User: The target is the single-stranded DNA-binding protein of onion yellows phytoplasma, and the binder is an antibody Fv.
Target sequence: MLNKVQLIGNITHDLEQQYINTNEGKIPKVNFQLAVNNKDTTQFIPCVVFRNQADNMFMYLHKGSKVYVEGTLSIEKYINNESENKTSTKVIVQRVIFLDNKNQ
Starting design: VH: QVQLVQSGAEVKKPGASVKVSCKAFGYTFTGSVFHWVRQAPGQGLEWVGWINPNRGIFNYAQKFQGRVTMTRDTSISTAYMELSRLRSDDTAVYYCARTEFPGELKIMFDYWGQGTMVTVSS VL: DIQMTQSPSSVSASVGDRVTIACRASQSLDSSANWYQQRPGKAPQLLIYATSNLESGVPSRFSGSGSGTDFTLTINSLQPEDFATYYCQQLILMKSTFGGGTKLEIK

A model of the two together, with the target as the first chain:
Amino acid sequence: MLNKVQLIGNITHDLEQQYINTNEGKIPKVNFQLAVNNKDTTQFIPCVVFRNQADNMFMYLHKGSKVYVEGTLSIEKYINNESENKTSTKVIVQRVIFLDNKNQ
Amino acid sequence: QVQLVQSGAEVKKPGASVKVSCKAFGYTFTGSVFHWVRQAPGQGLEWVGWINPNRGIFNYAQKFQGRVTMTRDTSISTAYMELSRLRSDDTAVYYCARTEFPGELKIMFDYWGQGTMVTVSS
Amino acid sequence: DIQMTQSPSSVSASVGDRVTIACRASQSLDSSANWYQQRPGKAPQLLIYATSNLESGVPSRFSGSGSGTDFTLTINSLQPEDFATYYCQQLILMKSTFGGGTKLEIK
Repeated sequence: MLNKVQLIGNITHDLEQQYINTNEGKIPKVNFQLAVNNKDTTQFIPCVVFRNQADNMFMYLHKGSKVYVEGTLSIEKYINNESENKTSTKVIVQRVIFLDNKNQ
Repeated sequence: QVQLVQSGAEVKKPGASVKVSCKAFGYTFTGSVFHWVRQAPGQGLEWVGWINPNRGIFNYAQKFQGRVTMTRDTSISTAYMELSRLRSDDTAVYYCARTEFPGELKIMFDYWGQGTMVTVSS
Repeated sequence: DIQMTQSPSSVSASVGDRVTIACRASQSLDSSANWYQQRPGKAPQLLIYATSNLESGVPSRFSGSGSGTDFTLTINSLQPEDFATYYCQQLILMKSTFGGGTKLEIK
């Protein structure tokens, strides 16, 4: 019913552009990690963004960019190369807002 | 006051190269992406490519691949476009434009340089 | 590459008229279109971004709309300063494409 994640944090590494091939052509994709701070701790949240937002993030944002991220939590199960059952948790980004100003 | 000021007009022979500069004033140079757009006399706007001055990453229109190089010098807040192996149909006004994205990463060219006339003639 | 087909290529109109300019993208996309005004001898100026958002300082007689592949610029009650050339634009897959332009002339 409801699956919503809202985060504010800093991009941890410069972005790399990827593509997924589909029946309808190439779809842009960017995986990134968001550093979300509280008082004494930082959580590193894996995120993925698709389509024009992925391209726009790659074009304009960089390591250290502060963003608001809104999306859905995705948990996928898979079997790794060592035949172990693993889970992959990430935020599938629906909306990104760039929060930096001239001070960066 | 945001302003983009371009280098002066140039006259070149076929086969030469031209390097046009675009100096930014009134904002943090590395906080925007620069696009280059040209306009041949009496013709429409033709996009050449972009450079992000923070990372030095770029993308060029297919038509210009192998002939255009976009660079920048952050110490003087200046972006550059160099076009090589010039031919007469490269005669145009070359504009730089910046992109500002308020919040949601919407792409538009909100400030433009005054343009640089490049004339290629034998 | 994406192609933008802009029509008409020119239009003749009188002060006070309503003019609509169309722009069609060659692919159906979730992106928006921007509109620029260019007066003779001047650099283009942004009018509308993200399909329908009016740039600061642009008169309210300008409006934009559209979705999918079809976008329009409408100018209500033309003023003498509106006689210029208008361009639509999209940025898709990190590449920008302009329409061919529409020259708006005094009748």
Where is the site?

Model: It spans a target helix carrying Asn56, Phe58, Met59 and Tyr60, a strand from Arg95 to Phe98, and nearby loops. The heavy-chain CDR-H2 sits by target Met59 and His62, while CDR-H3 reaches between helix and strand. Numbering is sequential along each chain, not by an antibody scheme. All structures and changes in binding here are computed, not measured.

User: What does heavy-chain G103L do?

Model: It is predicted to be tolerated, with no gain, so the starting sequence remains the working design. In CDR-H3, glycine makes a backbone-to-backbone hydrogen bond with target Phe98. Leucine loses this and only grazes target Ile97. New contacts from heavy-chain Thr28 to the target's tail may compensate.

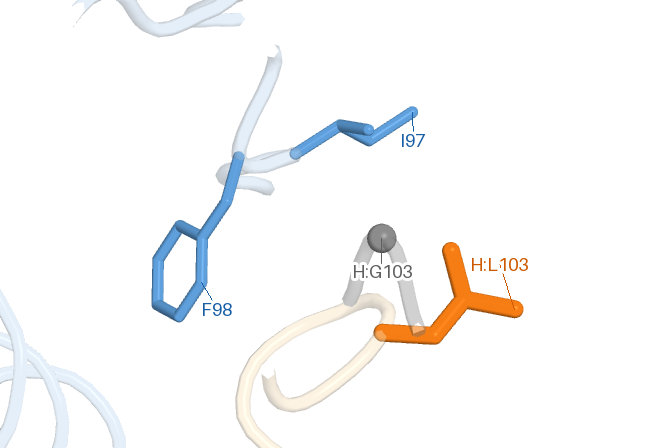
Heavy-chain G103L, with the old residue gray, the new one orange, and target Ile97 and Phe98 blue. Dashes in these pictures mark polar contacts in a single prediction; the text counts only contacts that most of the models share.

User: And heavy-chain R55Y with P102S?

Model: The pair is predicted to be severely damaging and is dropped. Heavy-chain Arg55 lies against target Asp14 and His62 and hydrogen-bonds to the backbone of target Leu15, whereas heavy-chain Pro102 has no consistent contact. The mutant cannot be placed reliably, and neither mutation can be singled out.

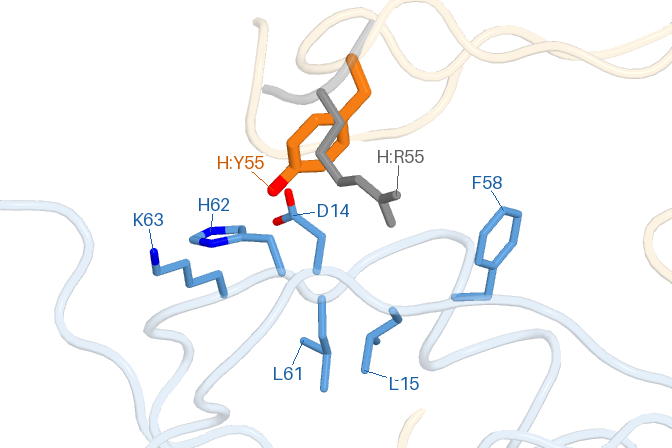
Heavy-chain R55Y near target Asp14, Leu15 and His62.

User: What about heavy-chain N54H?

Model: It comes out slightly ahead in the prediction and enters the working design. Both side chains rest against target His62 from CDR-H2. A ring may fit that neighbour better than an amide, though the contacts show no clear difference.

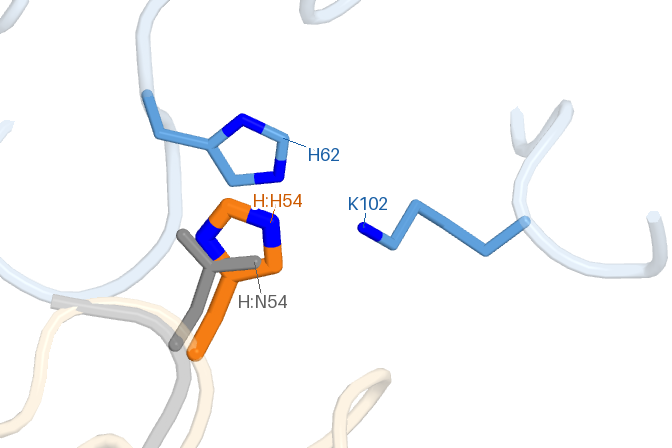
Heavy-chain N54H beside target His62 and Lys102.

User: How does heavy-chain P102L fare?

Model: The modelled interface deteriorates sharply, so proline stays. It has no steady target partner here, yet leucine leaves no dependable pose. Both steps replacing this proline fare badly, suggesting that its constrained backbone shapes CDR-H3.

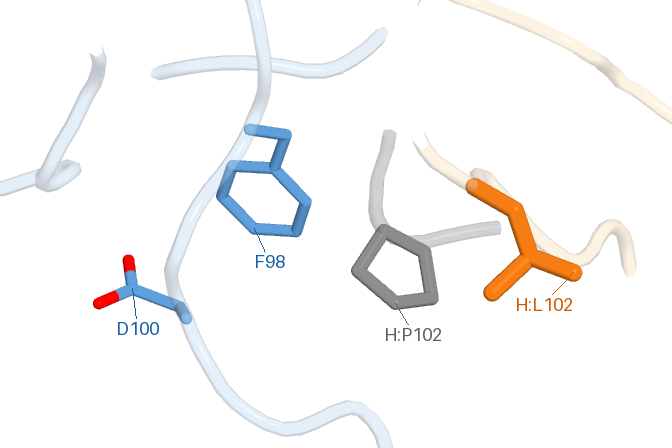
Heavy-chain P102L near target Phe98 and Asp100.

User: What happens with heavy-chain L105Q?

Model: The modelled interface improves slightly, and glutamine is kept. Leucine nestles among target Met57, Leu61, Val96 and Phe98. Glutamine still touches target Phe98 and hydrogen-bonds to target Gln53, Asn56 and the Val96 backbone. Its amide seems to satisfy polar groups bordering this greasy patch.

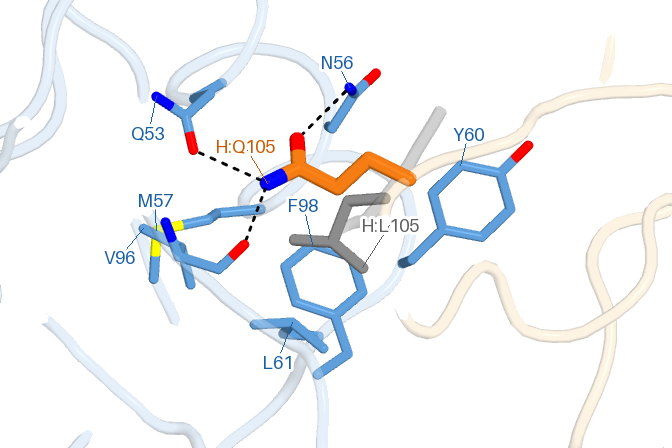
Heavy-chain L105Q among target Gln53, Asn56, Val96 and Phe98.

User: And heavy-chain I107L?

Model: It comes out far behind in the prediction and is discarded. Isoleucine in CDR-H3 leans on target Tyr60, while the leucine variant has no reliable placement. The two are the same size, so where the side chain branches may matter for this contact or for loop shape.

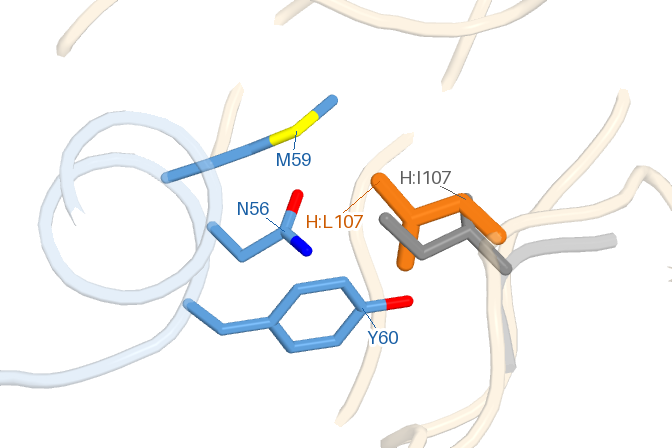
Heavy-chain I107L near target Asn56, Met59 and Tyr60.

User: What does light-chain L91W change?

Model: The prediction is about level, so leucine stays. Either residue touches target Met59 from CDR-L3, and the larger ring finds no new partner. Elsewhere, heavy-chain contacts are gained near the target's tail, while heavy-chain Phe101 leaves target Phe98.

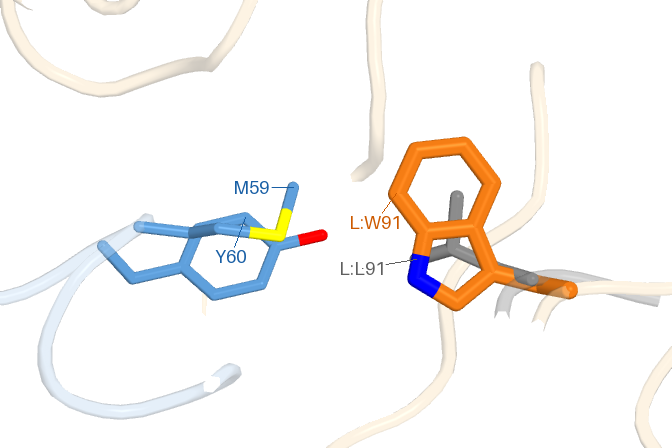
Light-chain L91W beside target Met59 and Tyr60.

User: How about heavy-chain G31R with F101I?

Model: This step is predicted to be slightly advantageous, and both mutations join the working design. In CDR-H1, arginine reaches target Asp100 and hydrogen-bonds to the backbone of target Asn101, where glycine has no steady contact. In CDR-H3, isoleucine retains phenylalanine's contact with target Phe98 but not Leu61. The credit cannot be divided from this step.

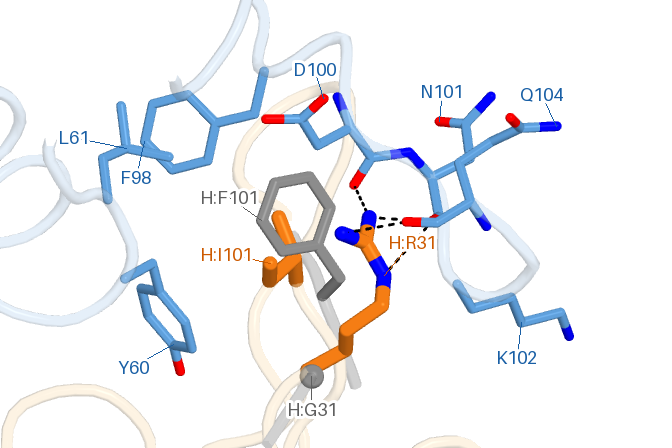
Heavy-chain G31R and F101I with target Leu61, Phe98, Asp100 and Asn101.

User: And heavy-chain G103W with Q105L?

Model: The modelled interface deteriorates, and neither is kept. Tryptophan preserves the backbone bond to target Phe98 and adds contact with target Ile97. Leucine trades glutamine's side-chain hydrogen bonds for mostly hydrophobic contacts. That trade may be the cost, but the bulky tryptophan could also contribute.

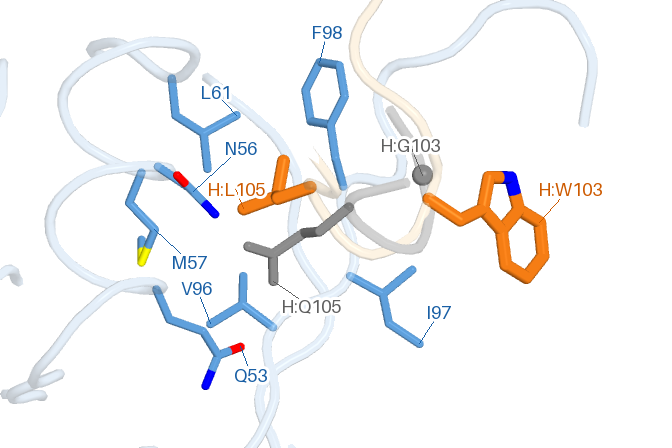
Heavy-chain G103W and Q105L with target Gln53, Asn56, Ile97 and Phe98.

User: What does heavy-chain E104S do?

Model: It is predicted to be damaging, so glutamate stays. Glutamate lies along target Ile97, and in the starting design it also forms a salt bridge with target Arg95. Serine makes no lasting contact, probably because it is too short.

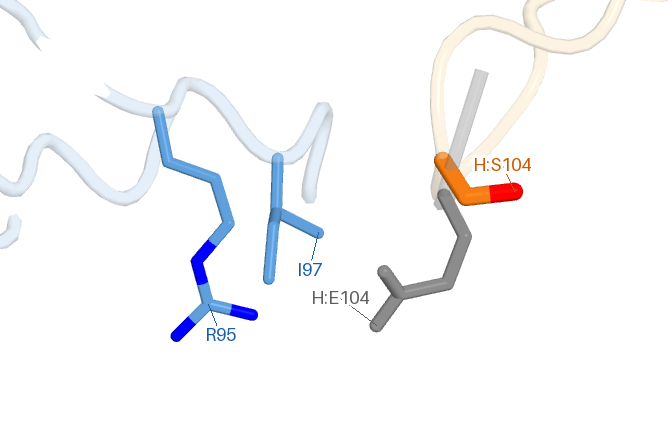
Heavy-chain E104S beside target Arg95 and Ile97.

User: And heavy-chain R31S?

Model: Serine is predicted to be tolerated, but offers no gain and is not adopted. Arginine's contacts with target Asp100 and Asn101 vanish without replacement, which suggests that they contribute little.

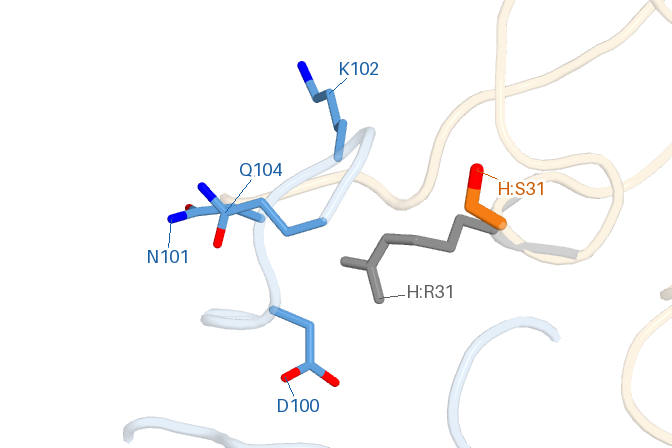
Heavy-chain R31S near target Asp100 and Asn101.

User: What follows from heavy-chain T99L?

Model: It comes out about even in the prediction, and threonine stays. Threonine in CDR-H3 touches target Tyr60, while leucine instead makes a backbone hydrogen bond with target Lys102. The pose shifts: heavy-chain Val33 leaves target Met59 and Tyr60, and heavy-chain Arg31 meets target His62. Gains and losses appear to cancel.

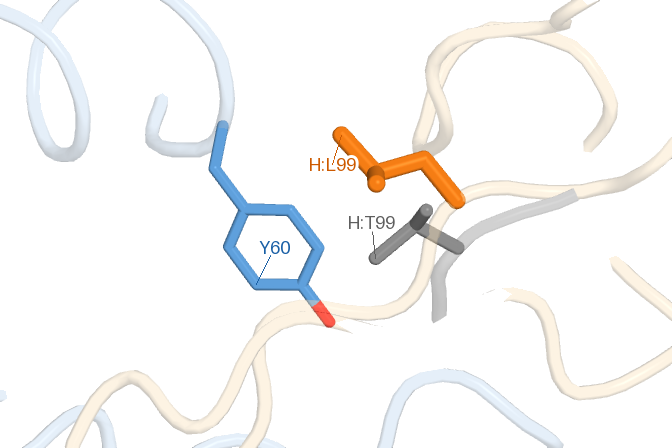
Heavy-chain T99L beside target Tyr60.

User: What about heavy-chain Q105L alone?

Model: It probably comes out behind in the prediction, so glutamine remains. Leucine reaches target Met57, Tyr60 and Leu61 and has a backbone bond with target Asn56, but loses the hydrogen bonds to target Gln53 and Val96. Though uncertain, this agrees with the earlier steps favoring an amide here.

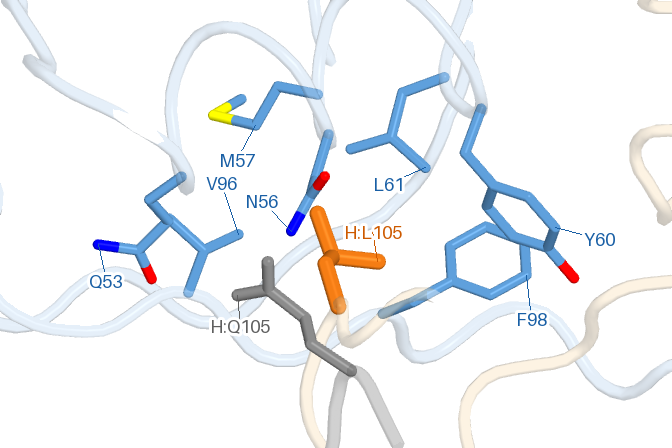
Heavy-chain Q105L among target Gln53, Asn56, Met57, Leu61 and Val96.

User: And heavy-chain R31H?

Model: The prediction is essentially unchanged, and arginine is retained. Histidine exchanges contacts with target Asp100 and Asn101 for hydrogen bonding to target Asn103. With arginine, serine and histidine faring alike, this position looks permissive.

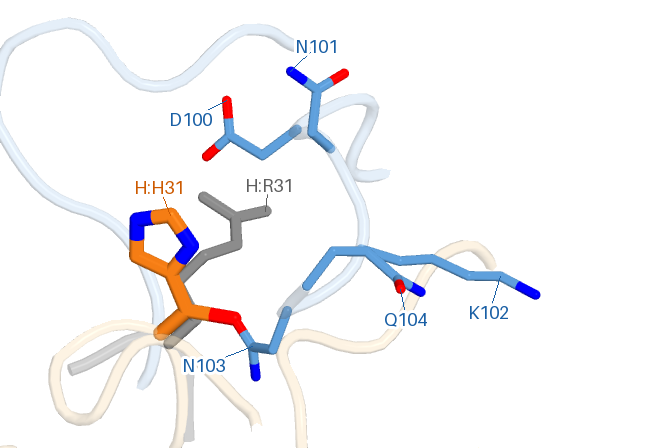
Heavy-chain R31H near target Asp100, Asn101 and Asn103.

User: How do heavy-chain I57A and E104D fare together?

Model: They are predicted to be damaging and are left out. Alanine in CDR-H2 only brushes target Phe58, which isoleucine sits against. Aspartate keeps glutamate's charge but loses target Ile97. Both shorten a side chain, so lost reach is plausible, though neither is isolated.

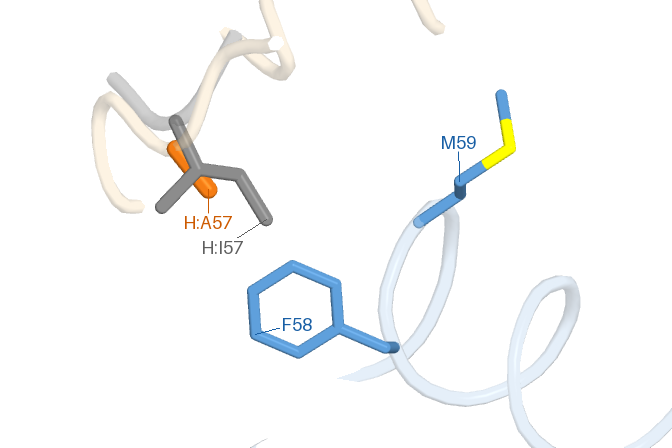
Heavy-chain I57A beside target Phe58 and Met59.

User: What about heavy-chain W50M with H54N?

Model: The pair falls far behind in the prediction and is rejected. Tryptophan contacts target Met59 and histidine contacts target His62, but the mutant has no trustworthy pose. Heavy-chain Asn54 is only slightly less favorable earlier, so methionine or the combination may be responsible.

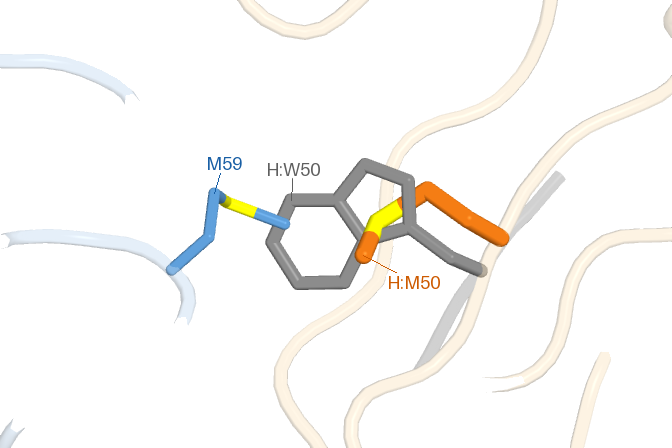
Heavy-chain W50M beside target Met59.

User: And heavy-chain E100A?

Model: The modelled interface improves, and alanine joins the working design. Both residues touch target Lys102 from CDR-H3, so that contact does not explain it. Elsewhere, heavy-chain Val2 and Tyr27 meet target Asn103, and heavy-chain Thr28 gains a backbone bond with target Gln104, while some contacts with target Asp14, Phe58 and Met59 go. A smaller side chain may let the target's tail settle closer.

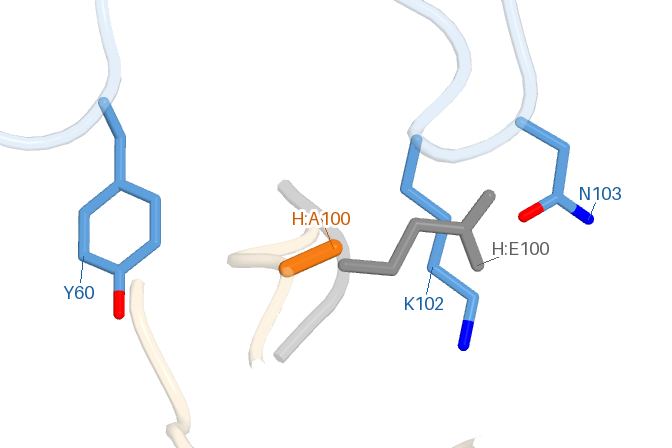
Heavy-chain E100A near target Tyr60, Lys102 and Asn103.

User: What does heavy-chain I101Y do?

Model: The modelled interface probably deteriorates, so isoleucine stays. Both residues contact target Asn56, Tyr60 and Phe98, and tyrosine adds a hydrogen bond to that asparagine. The contacts do not account for a loss, although an aromatic ring may fit less comfortably here.

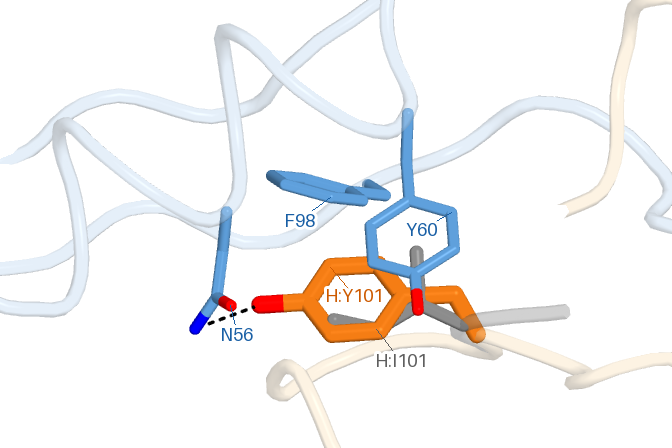
Heavy-chain I101Y among target Asn56, Tyr60 and Phe98.

User: And heavy-chain W50A?

Model: It is predicted to be tolerated, without benefit, and tryptophan is kept. Alanine gives up target Met59, while heavy-chain Ile57 and Ile107 regain target Phe58 and Tyr60, respectively. The ring seems dispensable here, so its loss alone is unlikely to explain the step containing W50M.

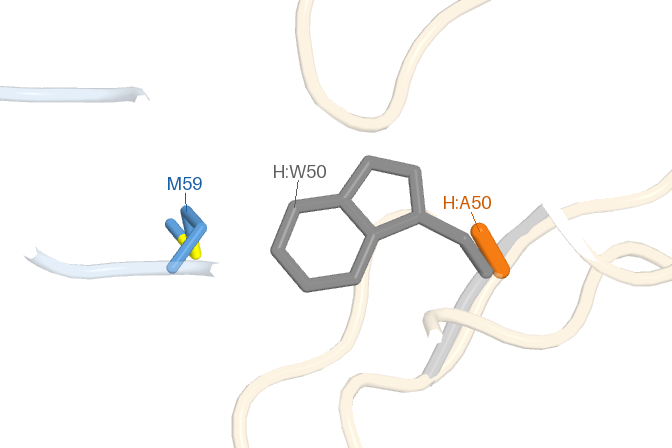
Heavy-chain W50A beside target Met59.

User: Which design is best overall?

Model: The one carrying heavy-chain G31R, N54H, E100A, F101I and L105Q, with the light chain unchanged. It comes out far ahead of the start in the prediction, with moderate confidence in its modelled interface.
Final design: VH: QVQLVQSGAEVKKPGASVKVSCKAFGYTFTRSVFHWVRQAPGQGLEWVGWINPHRGIFNYAQKFQGRVTMTRDTSISTAYMELSRLRSDDTAVYYCARTAIPGEQKIMFDYWGQGTMVTVSS VL: DIQMTQSPSSVSASVGDRVTIACRASQSLDSSANWYQQRPGKAPQLLIYATSNLESGVPSRFSGSGSGTDFTLTINSLQPEDFATYYCQQLILMKSTFGGGTKLEIK

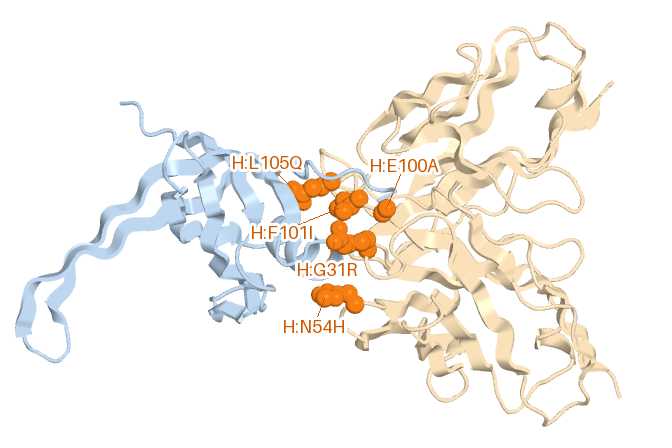
The final complex, with the target pale blue, the binder pale orange and the mutated side chains as orange spheres.

User: What does this target want from a binder?

Model: The predictions favor a CDR-H3 that bridges helix and strand. Heavy-chain Gln105 offers an amide to target Gln53, Asn56 and the Val96 backbone, while heavy-chain Ile101 sets a compact hydrophobic group against target Tyr60 and Phe98. Heavy-chain Gly103 pairs with the strand's backbone, and the long, acidic heavy-chain Glu104 reaches target Arg95 and Ile97. At heavy-chain position 100, small alanine is preferred to glutamate despite the nearby target Lys102.

In CDR-H2, heavy-chain His54 is slightly favored, and in the final model both it and heavy-chain Arg55 engage target Asp14. Light-chain Met94 covers target Met59 and Tyr60.

The predictions argue against replacing heavy-chain Pro102, changing heavy-chain Ile107 to leucine or shortening heavy-chain Glu104, and less firmly against heavy-chain Leu105 or Tyr101. Heavy-chain R55Y, W50M, I57A and G103W fare poorly in pairs, so their own effects remain unknown. Heavy-chain position 31 accepts varied polar side chains, and extra bulk at light-chain position 91 brings no predicted gain.